This site on the S1 motif domain of Fusobacterium nucleatum 4-hydroxy-3-methylbut-2-enyl diphosphate reductase mixes exposed hydrophobic side chains with lysines and acidic residues. A binder, here an antibody Fv, has to cover the nonpolar surface while accommodating both kinds of charge. All structures and binding effects described here come from computation rather than measurement.

Target sequence: DDEIEGIVTKVLPYGAFVEIKPGVEGLVHISDFSWTKKKVNVADYVKEREKIKVRITDLHPEDRKLKLGIK

Starting design: VH: QVQLQETGGGLVQPGGSMKISCVTSGFTFSSYLMSWVRQSPGKGLEWVAEILNRLLYYTTYYAPSVKGRFTVSRDDSQNMVYLQMNNLRAEDTGIYYCAQVDIRIGAMQYWGQGTTVTVSS VL: DIVLTQTPLTLPVSPGQRATISCRASQSATQGSDSFLNWYQQKPGQPPKLLVHAASKLASGVPARFSGSGSGTDFTLTIHPVEPEDFATYYCQQTRVMPPTFGGGTKLEIK

This is the structural model for those sequences.
Amino acid sequence: DDEIEGIVTKVLPYGAFVEIKPGVEGLVHISDFSWTKKKVNVADYVKEREKIKVRITDLHPEDRKLKLGIK
Amino acid sequence: QVQLQETGGGLVQPGGSMKISCVTSGFTFSSYLMSWVRQSPGKGLEWVAEILNRLLYYTTYYAPSVKGRFTVSRDDSQNMVYLQMNNLRAEDTGIYYCAQVDIRIGAMQYWGQGTTVTVSS
Amino acid sequence: DIVLTQTPLTLPVSPGQRATISCRASQSATQGSDSFLNWYQQKPGQPPKLLVHAASKLASGVPARFSGSGSGTDFTLTIHPVEPEDFATYYCQQTRVMPPTFGGGTKLEIK
């Protein structure tokens, strides 16, 4: 639940991968950036190599995937 | 062994409705996004709809040509994805494929064999 | 929407030769260091099969005679040498912006 700093590693139309430490990466969904319904591209919010503050909000244990949120 | 199989296609009159399904096996279904893509001689390959996984809130997306008429859904407990098609038009005729999408690579890795939907008077 | 234009529409080649297929995007399919441009092969009566993603990365099991290149708005798929099983239709696809869109296809034919 604590806020941590990550680096955007890949920007997708509906989400972004963010590395929070070496070898540990999670996903942020486009809705996590804004409460408006108008956004259709994550690139409007972040770019590759950008540092952003995130927190761990969920996991998928079978694949060891992390879901990240933005405050 | 990854397998995807579409069912439910057939003949339908303009204005009618049809629901097609895709059963999957051989991968952790809940981890992947699923897309519907159709193919016709006149329009080639056309992306139709996509449904994201649970971690991405099961968000759905639609091509403008079908938005408001088609609904994509999934049942992770049964490894199924569905496409409900309402108010069908002649231009909806084609072979409908379901495809597994890996969000990291952004590509349709595995495709089913397709089910044919024909909308004709 | 990003329109993808493939050239040529039909490409006659002899086995053993080089085939080069072009895909031009109406807007960049590259964002940062990533190109969101995929290539698929389709044989009659079969679904498309993924060959290349990220412009240049071969999918699992795809022979090294296939290669993809390009960035921005101009991408190519190269087959060298062409083998008899490679005669098929090839489609490019962009996934940088919604909706994902496909090129019109290039039919590789025996000369």
């Amino acid at each position: 639940d604590d806020e941590i700093e990550g680096i955007v590693t890949k920007v997708l139309p509906y989400g972004a991968f963010v590395e929070i430490k070496p070898g540990v990466e999670g996903l942020v969904h486009i809705s996590d950036f804004s409460w408006t319904k108008k956004k259709v591209n994550v690139a409007d919010y972040v770019k590759e190599r950008e540092k952003i503050k995130v927190r761990i909000t969920d996991l998928h244990p079978e694949d060891r995937k992390l879901k990240l949120g933005i405050k | 062994q990854v397998q995807l199989q579409e069912t439910g296609g057939g003949l339908v009159q303009p204005g009618g409705s049809m629901k097609i399904s895709c059963v999957t096996s051989g991968f952790t279904f809940s981890s992947y996004l699923m897309s519907w893509v159709r193919q016709s001689p006149g329009k080639g390959l056309e992306w139709v709809a996509e449904i994201l996984n649970r971690l991405l809130y099961y968000t759905t997306y639609y091509a403008p040509s079908v938005k408001g008429r088609f609904t994509v859904s999934r049942d992770d407990s049964q490894n199924m994805v569905y496409l409900q098609m309402n108010n069908l038009r002649a231009e909806d005729t084609g072979i409908y494929y379901c495809a597994q999408v890996d969000i990291r690579i952004g590509a349709m890795q595995y495709w089913g064999q397709g089910t044919t939907v024909t909308v004709s008077s | 929407d990003i329109v993808l234009t493939q050239t040529p529409l039909t490409l006659p080649v002899s086995p053993g030769q080089r085939a080069t297929i072009s895909c031009r995007a109406s807007q960049s399919a590259t964002q940062g260091s990533d190109s969101f441009l995929n290539w698929y092969q389709q044989k009659p009566g079969q679904p498309p099969k993924l060959l290349v993603h990220a412009a240049s990365k071969l999918a699992s099991g795809v022979p090294a005679r296939f290669s993809g290149s390009g960035s921005g708005t101009d991408f190519t798929l190269t087959i060298h040498p062409v083998e008899p099983e490679d005669f098929a239709t090839y489609y490019c696809q962009q996934t940088r912006v919604m909706p994902p869109t496909f090129g019109g296809g290039t039919k590789l034919e025996i000369k």

Numbering is sequential along each chain.

## Trial 1

Heavy-chain L55M with light-chain M98I/P100F is expected to give a stronger binder than the starting design. The methionine keeps target K67 and trades D58 and H60 for K65. Light-chain I98 holds target P13 but loses Y14, while F100 reaches P13, which the proline did not. This added nonpolar packing may contribute, and all three mutations are carried forward.

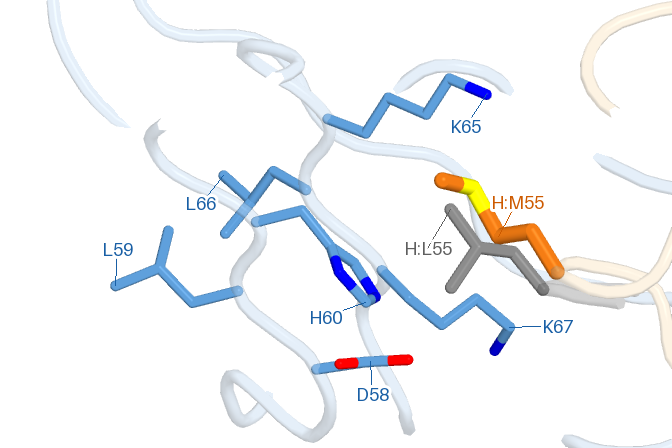
Heavy-chain L55M near target H60, K65 and K67, with the old side chain gray, the new one orange and target residues blue. The close-ups each come from a single predicted structure, whose polar contacts are dashed; the text counts only contacts that most of the models share.

## Trial 2

With heavy-chain L33E/R104L and light-chain G32N, a much weaker binder is expected than the best design so far. No reliable complex is predicted. Heavy-chain L33 had rested on target Y14, and R104 had packed against F17 and paired with E25. Adding charge beside an aromatic ring and removing a salt bridge could both be costly.

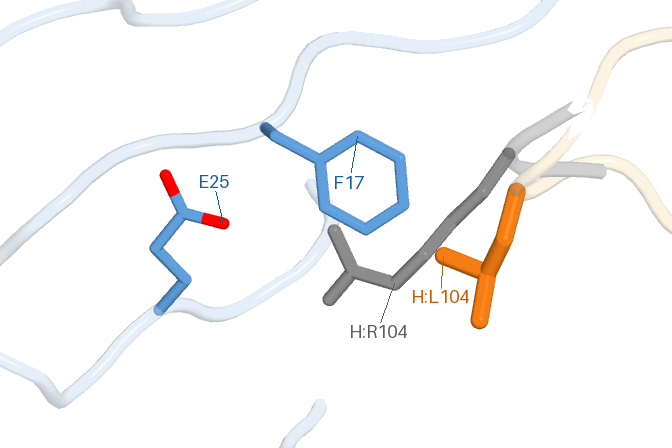
Heavy-chain R104L with target F17 and E25.

## Trial 3

Heavy-chain S31F with light-chain Q31P/S33T is expected to be a weaker binder. The phenylalanine lies against target D63, a poor chemical match, and the proline contacts A43 instead of V11. Light-chain T33 loses the backbone hydrogen bond to target E48, and light-chain packing on K10 disappears, suggesting a less well seated CDR-L1.

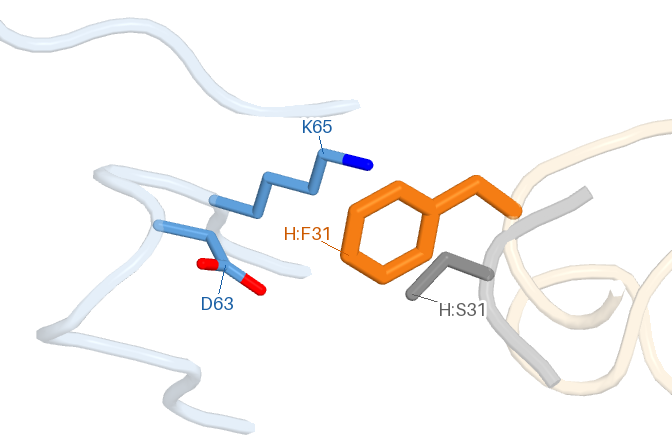
Heavy-chain S31F with target D63 and K65.

## Trial 4

A weaker binder is also expected from heavy-chain S30T/L33P/L52I. Position 30 makes no lasting contact either way, and I52 still meets target Y14. P33, however, falls away from that ring, and heavy-chain I103 loses target L27. Reduced hydrophobic coverage is a plausible cause.

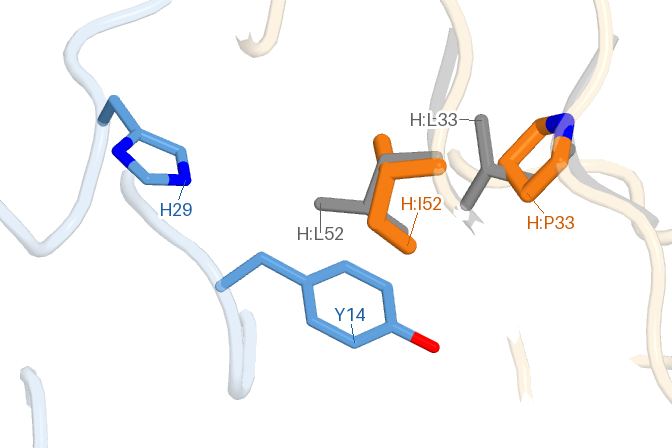
Heavy-chain L52I/L33P with target Y14 and H29.

## Trial 5

Heavy-chain R54K/I103V with light-chain S33T is expected to bind about as well as the best design so far, which is retained. R54 only grazed the target here, so lysine gives up little. The shorter V103 keeps target Y14 and L27 but loses L12, while T33 keeps both hydrogen bonds to E48 and adds packing. Small gains and losses may cancel.

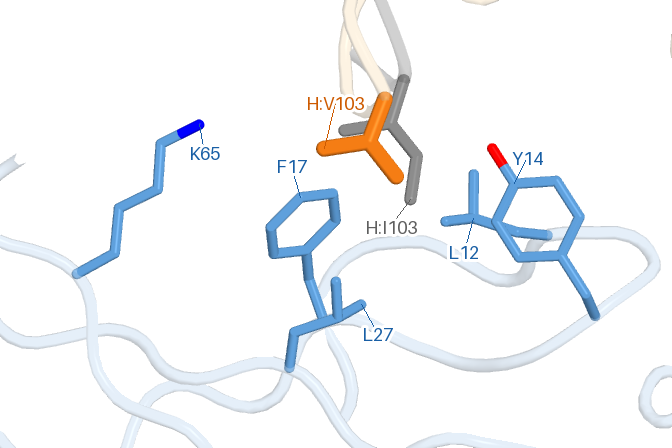
Heavy-chain I103V with target L12, Y14 and L27.

## Trial 6

Heavy-chain R54Y/M55D/T59N yields what is expected to be a weaker binder. D55 forms a salt bridge with target K65 but sits near the like-charged D58 and gives up methionine's packing. Y54 only brushes target K67, and N59 keeps the hydrogen bond to H29 without threonine's packing. Heavy-chain Y57 also loses its hydrogen bonds to target D32 and K67.

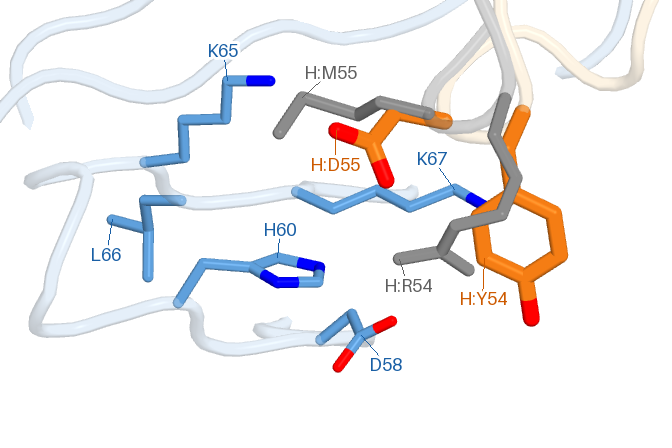
Heavy-chain M55D/R54Y with target D58, K65 and K67.

## Trial 7

The variant with heavy-chain L33I/Y57N and light-chain D34Y is expected to be a weaker binder. The Fv shifts, and Y34 contacts target L12 instead of K10, while I33 stays on Y14. Asparagine probably lacks the reach of heavy-chain Y57, which packed on target H29 and K67 and hydrogen-bonded to D32 and K67. Heavy-chain T59 loses its hold on H29 as well.

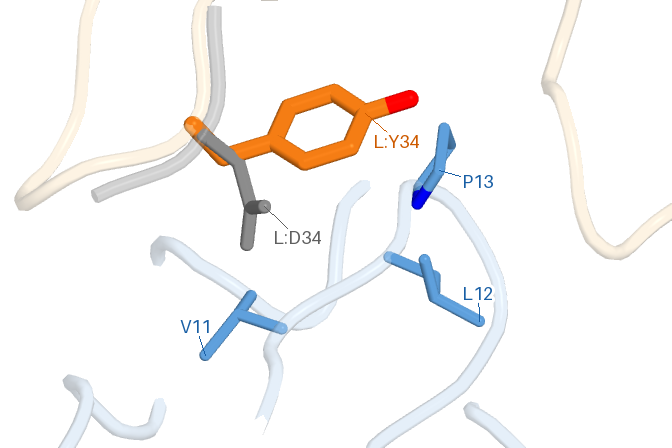
Light-chain D34Y with target V11, L12 and P13, the old binder overlaid on the new pose.

## Trial 8

Combining heavy-chain G106S with light-chain S33T/D34H is expected to make a stronger binder. H34 keeps the packing on target K10, adds a hydrogen bond to the T9 backbone and removes a negative charge near E48. That relief may matter most, since T33, which again packs on E48, also appears in trials without a gain, and S106 only skims the target. All three mutations are kept.

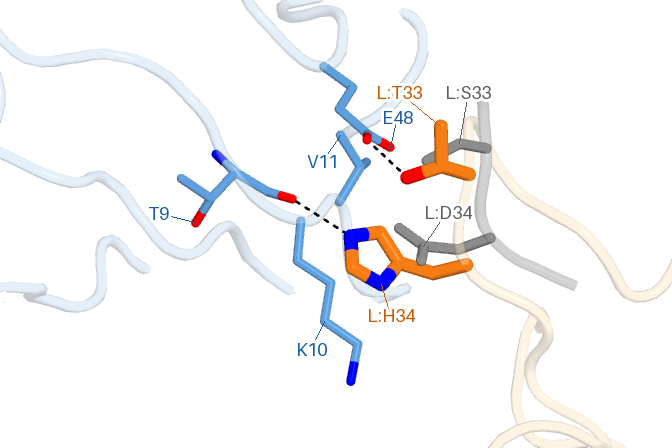
Light-chain D34H/S33T with target T9, K10 and E48.

## Trial 9

Heavy-chain R54N/M55F/I103P is expected to be a weaker binder than the best design so far. N54 loses the salt bridge that R54 now makes with target D58. F55 still packs broadly, but P103 exchanges target L12, Y14 and L27 for F17. The lost ion pair and the uncovered hydrophobic patch are both likely costs.

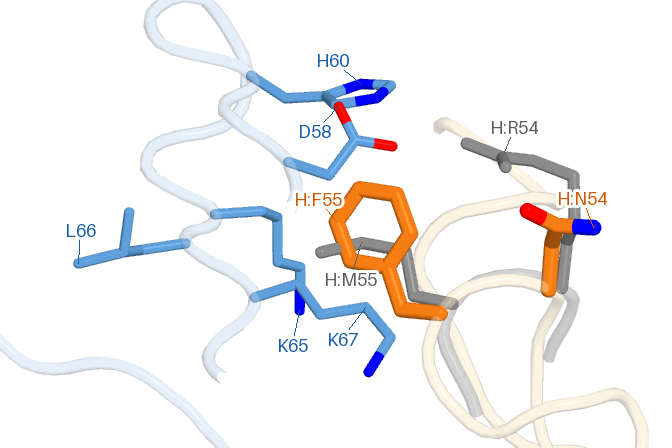
Heavy-chain M55F/R54N with target D58, H60, K65 and K67.

## Trial 10

From heavy-chain N53D/L56M and light-chain T30I, a stronger binder is expected. D53 turns an unengaged position into a salt bridge with target K65. The longer, flexible M56 keeps target L27, H29 and K67 and adds V28, and heavy-chain E50 engages Y14. Light-chain position 30 has no lasting contact before or after, so the heavy-chain mutations are the likelier contributors. All three are carried forward.

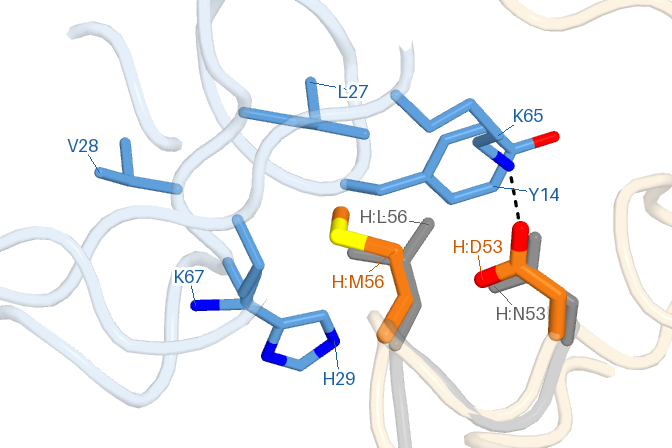
Heavy-chain L56M/N53D with target L27, V28, H29 and K65.

## Trial 11

Heavy-chain E50L/M55E with light-chain F100Y is expected to produce a weaker binder. L50 cannot hydrogen-bond to target Y14, and Y100 loses the phenylalanine's packing on P13 and Y14. E55 hydrogen-bonds to target H60 but abandons the rest of methionine's broad contact, and the salt bridge from heavy-chain R54 disappears. As in trial 6, an acid seems ill suited beside target D58.

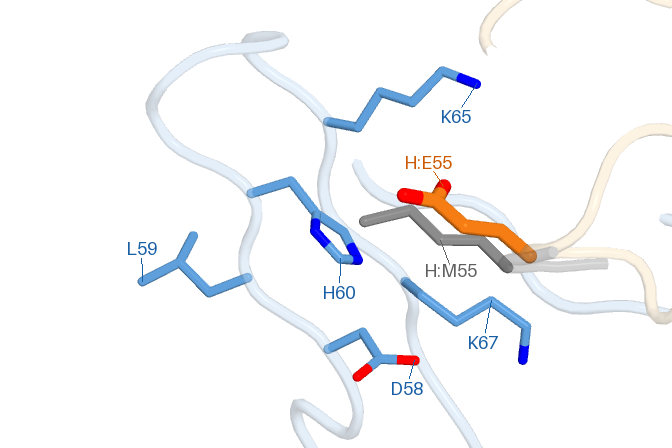
Heavy-chain M55E with target D58, H60, K65 and K67.

## Trial 12

Heavy-chain L52K/D53Y with light-chain I98M is expected to be a far weaker binder. No dependable pose emerges, so explanations rest on the earlier contacts. Lysine replaces a leucine lying against target Y14, and tyrosine removes the acidic partner of K65. Methionine at light-chain 98 was compatible with the starting complex, making it a less likely cause.

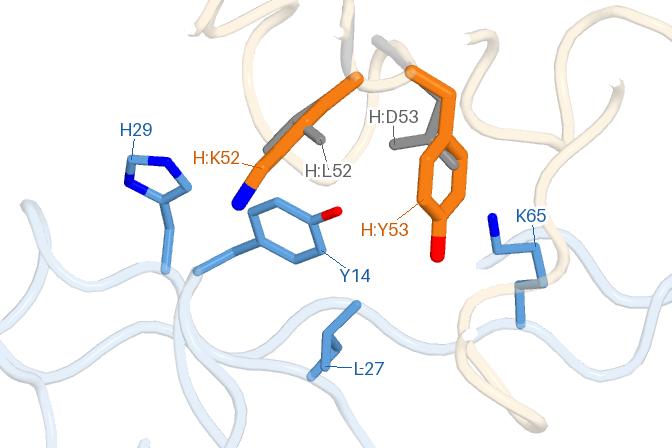
Heavy-chain D53Y/L52K with target Y14 and K65, the variant overlaid on the earlier design's pose.

## Trial 13

A much weaker binder is expected with heavy-chain L52Y/D53T/I103L. The placement of the Fv is again uncertain. Threonine cannot form the salt bridge to target K65, and the other two mutations reshape side chains that packed on Y14. Their separate effects are unknown.

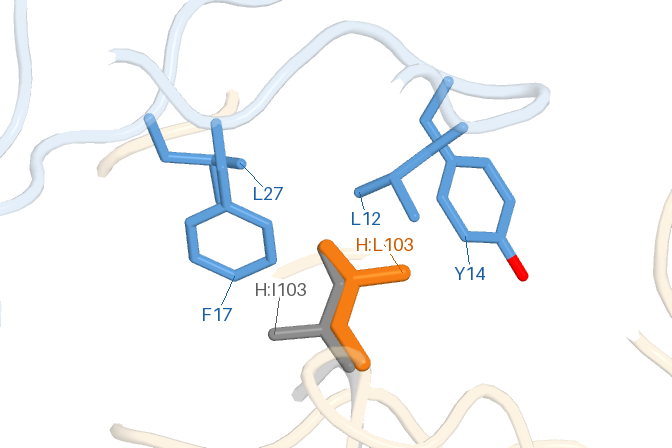
Heavy-chain I103L with target L12, Y14 and L27, the variant overlaid on the earlier design's pose.

## Trial 14

Heavy-chain S31G/L52F/R54H is expected to be a weaker binder. Glycine keeps a backbone hydrogen bond to target K65 but loses serine's bond to D63, and H54 forfeits the D58 salt bridge. F52 still packs on target Y14, yet heavy-chain L33 and E50 lose that ring, possibly crowded out by the bulkier side chain.

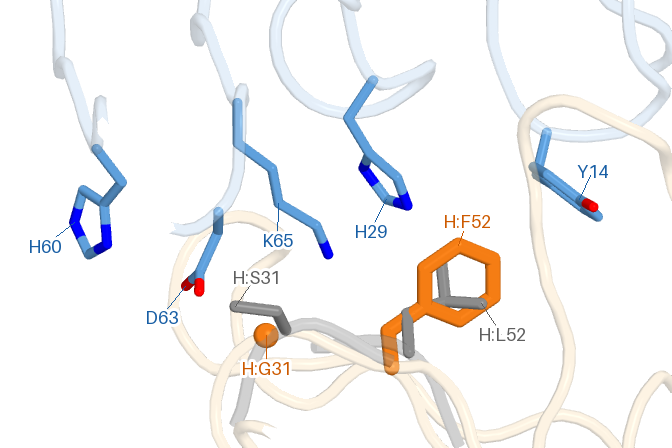
Heavy-chain S31G/L52F with target Y14, D63 and K65.

## Trial 15

With heavy-chain L52T and light-chain F36I/F100L, the Fv is expected to be a far weaker binder. All three side chains shrink. T52 leaves target Y14, I36 gives up the packing on K10 and L12, and L100 loses P13 and scarcely reaches Y14. New light-chain contacts with target N41 and E48 apparently cannot compensate.

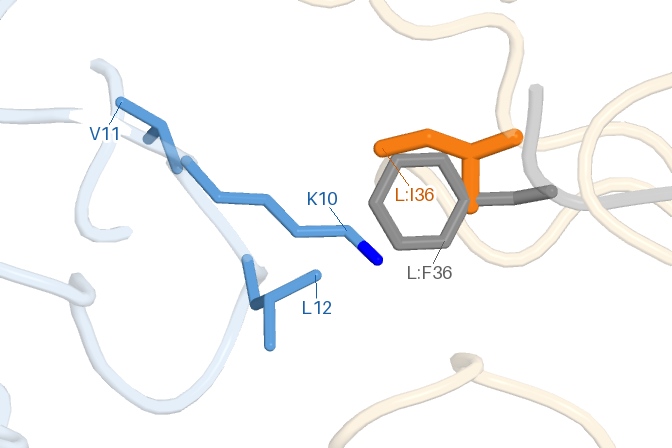
Light-chain F36I with target K10, V11 and L12.

## Trial 16

Essentially no change in binding is expected from heavy-chain M55L/S106A with light-chain I98L, and the best design so far stands. L55 reproduces methionine's contacts, which suggests that trial 1 owes its gain to the light-chain mutations. A106 gives up only glancing contacts, and L98 keeps target P13 while losing Y14.

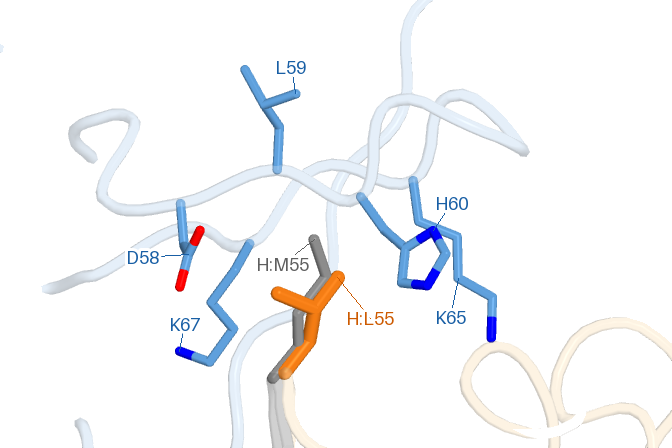
Heavy-chain M55L with target D58, L59, H60, K65 and K67.

## Trial 17

Heavy-chain L52F/D53S with light-chain R96S is expected to be a much weaker binder. F52 packs on target Y14 and now H29, but S53 loses K65, and heavy-chain residues 55 to 57 shed contacts. Light-chain position 96 only brushes target P13 either way. The drop exceeds that of trial 14, which also carries L52F, hinting that the D53 salt bridge matters.

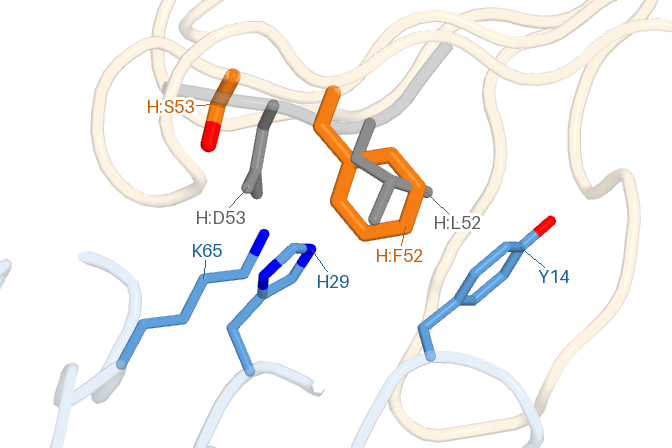
Heavy-chain L52F/D53S with target Y14, H29 and K65.

## What the predictions favor

The best design overall comes from trial 10 and carries heavy-chain N53D/L55M/L56M/G106S and light-chain T30I/S33T/D34H/M98I/P100F. It is expected to be a much stronger binder than the starting design, and its interface is modelled with confidence.

Final design: VH: QVQLQETGGGLVQPGGSMKISCVTSGFTFSSYLMSWVRQSPGKGLEWVAEILDRMMYYTTYYAPSVKGRFTVSRDDSQNMVYLQMNNLRAEDTGIYYCAQVDIRISAMQYWGQGTTVTVSS VL: DIVLTQTPLTLPVSPGQRATISCRASQSAIQGTHSFLNWYQQKPGQPPKLLVHAASKLASGVPARFSGSGSGTDFTLTIHPVEPEDFATYYCQQTRVIPFTFGGGTKLEIK

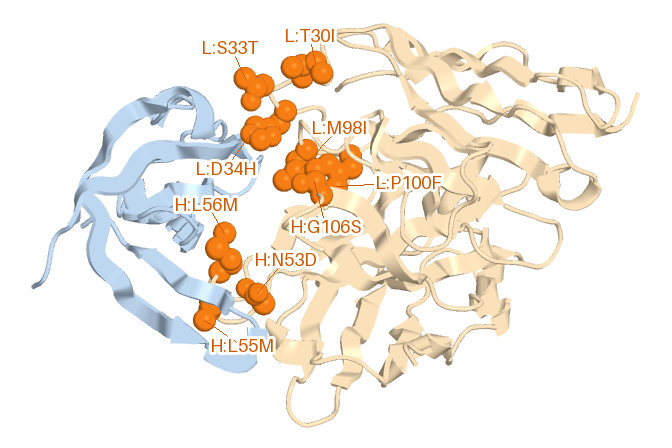
The final complex, with the target pale blue, the binder pale orange and side chains that differ from the start as orange spheres.

Because mutations are tested in groups, preferences at single positions are inferences. The predictions favor a nonpolar enclosure around target L12, P13 and Y14, formed by heavy-chain L33, L52 and I103 and light-chain F36, I98 and F100, with heavy-chain E50 hydrogen-bonding to the tyrosine.

In CDR-H2, they favor an acid at 53 for target K65, arginine at 54 for D58, methionine or leucine at 55, methionine at 56, and tyrosine at 57 to span H29, D32 and K67. Near target K10 and E48, the preferred light-chain residues are a small hydroxyl-bearing side chain at 33 and histidine at 34.

The predictions disfavor acids at heavy-chain 55 and shrinking the aromatic side chains at heavy-chain 57 or light-chain 36 and 100. Above all, they argue against replacing heavy-chain L52 and D53 together, since every such variant is expected to be a far weaker binder.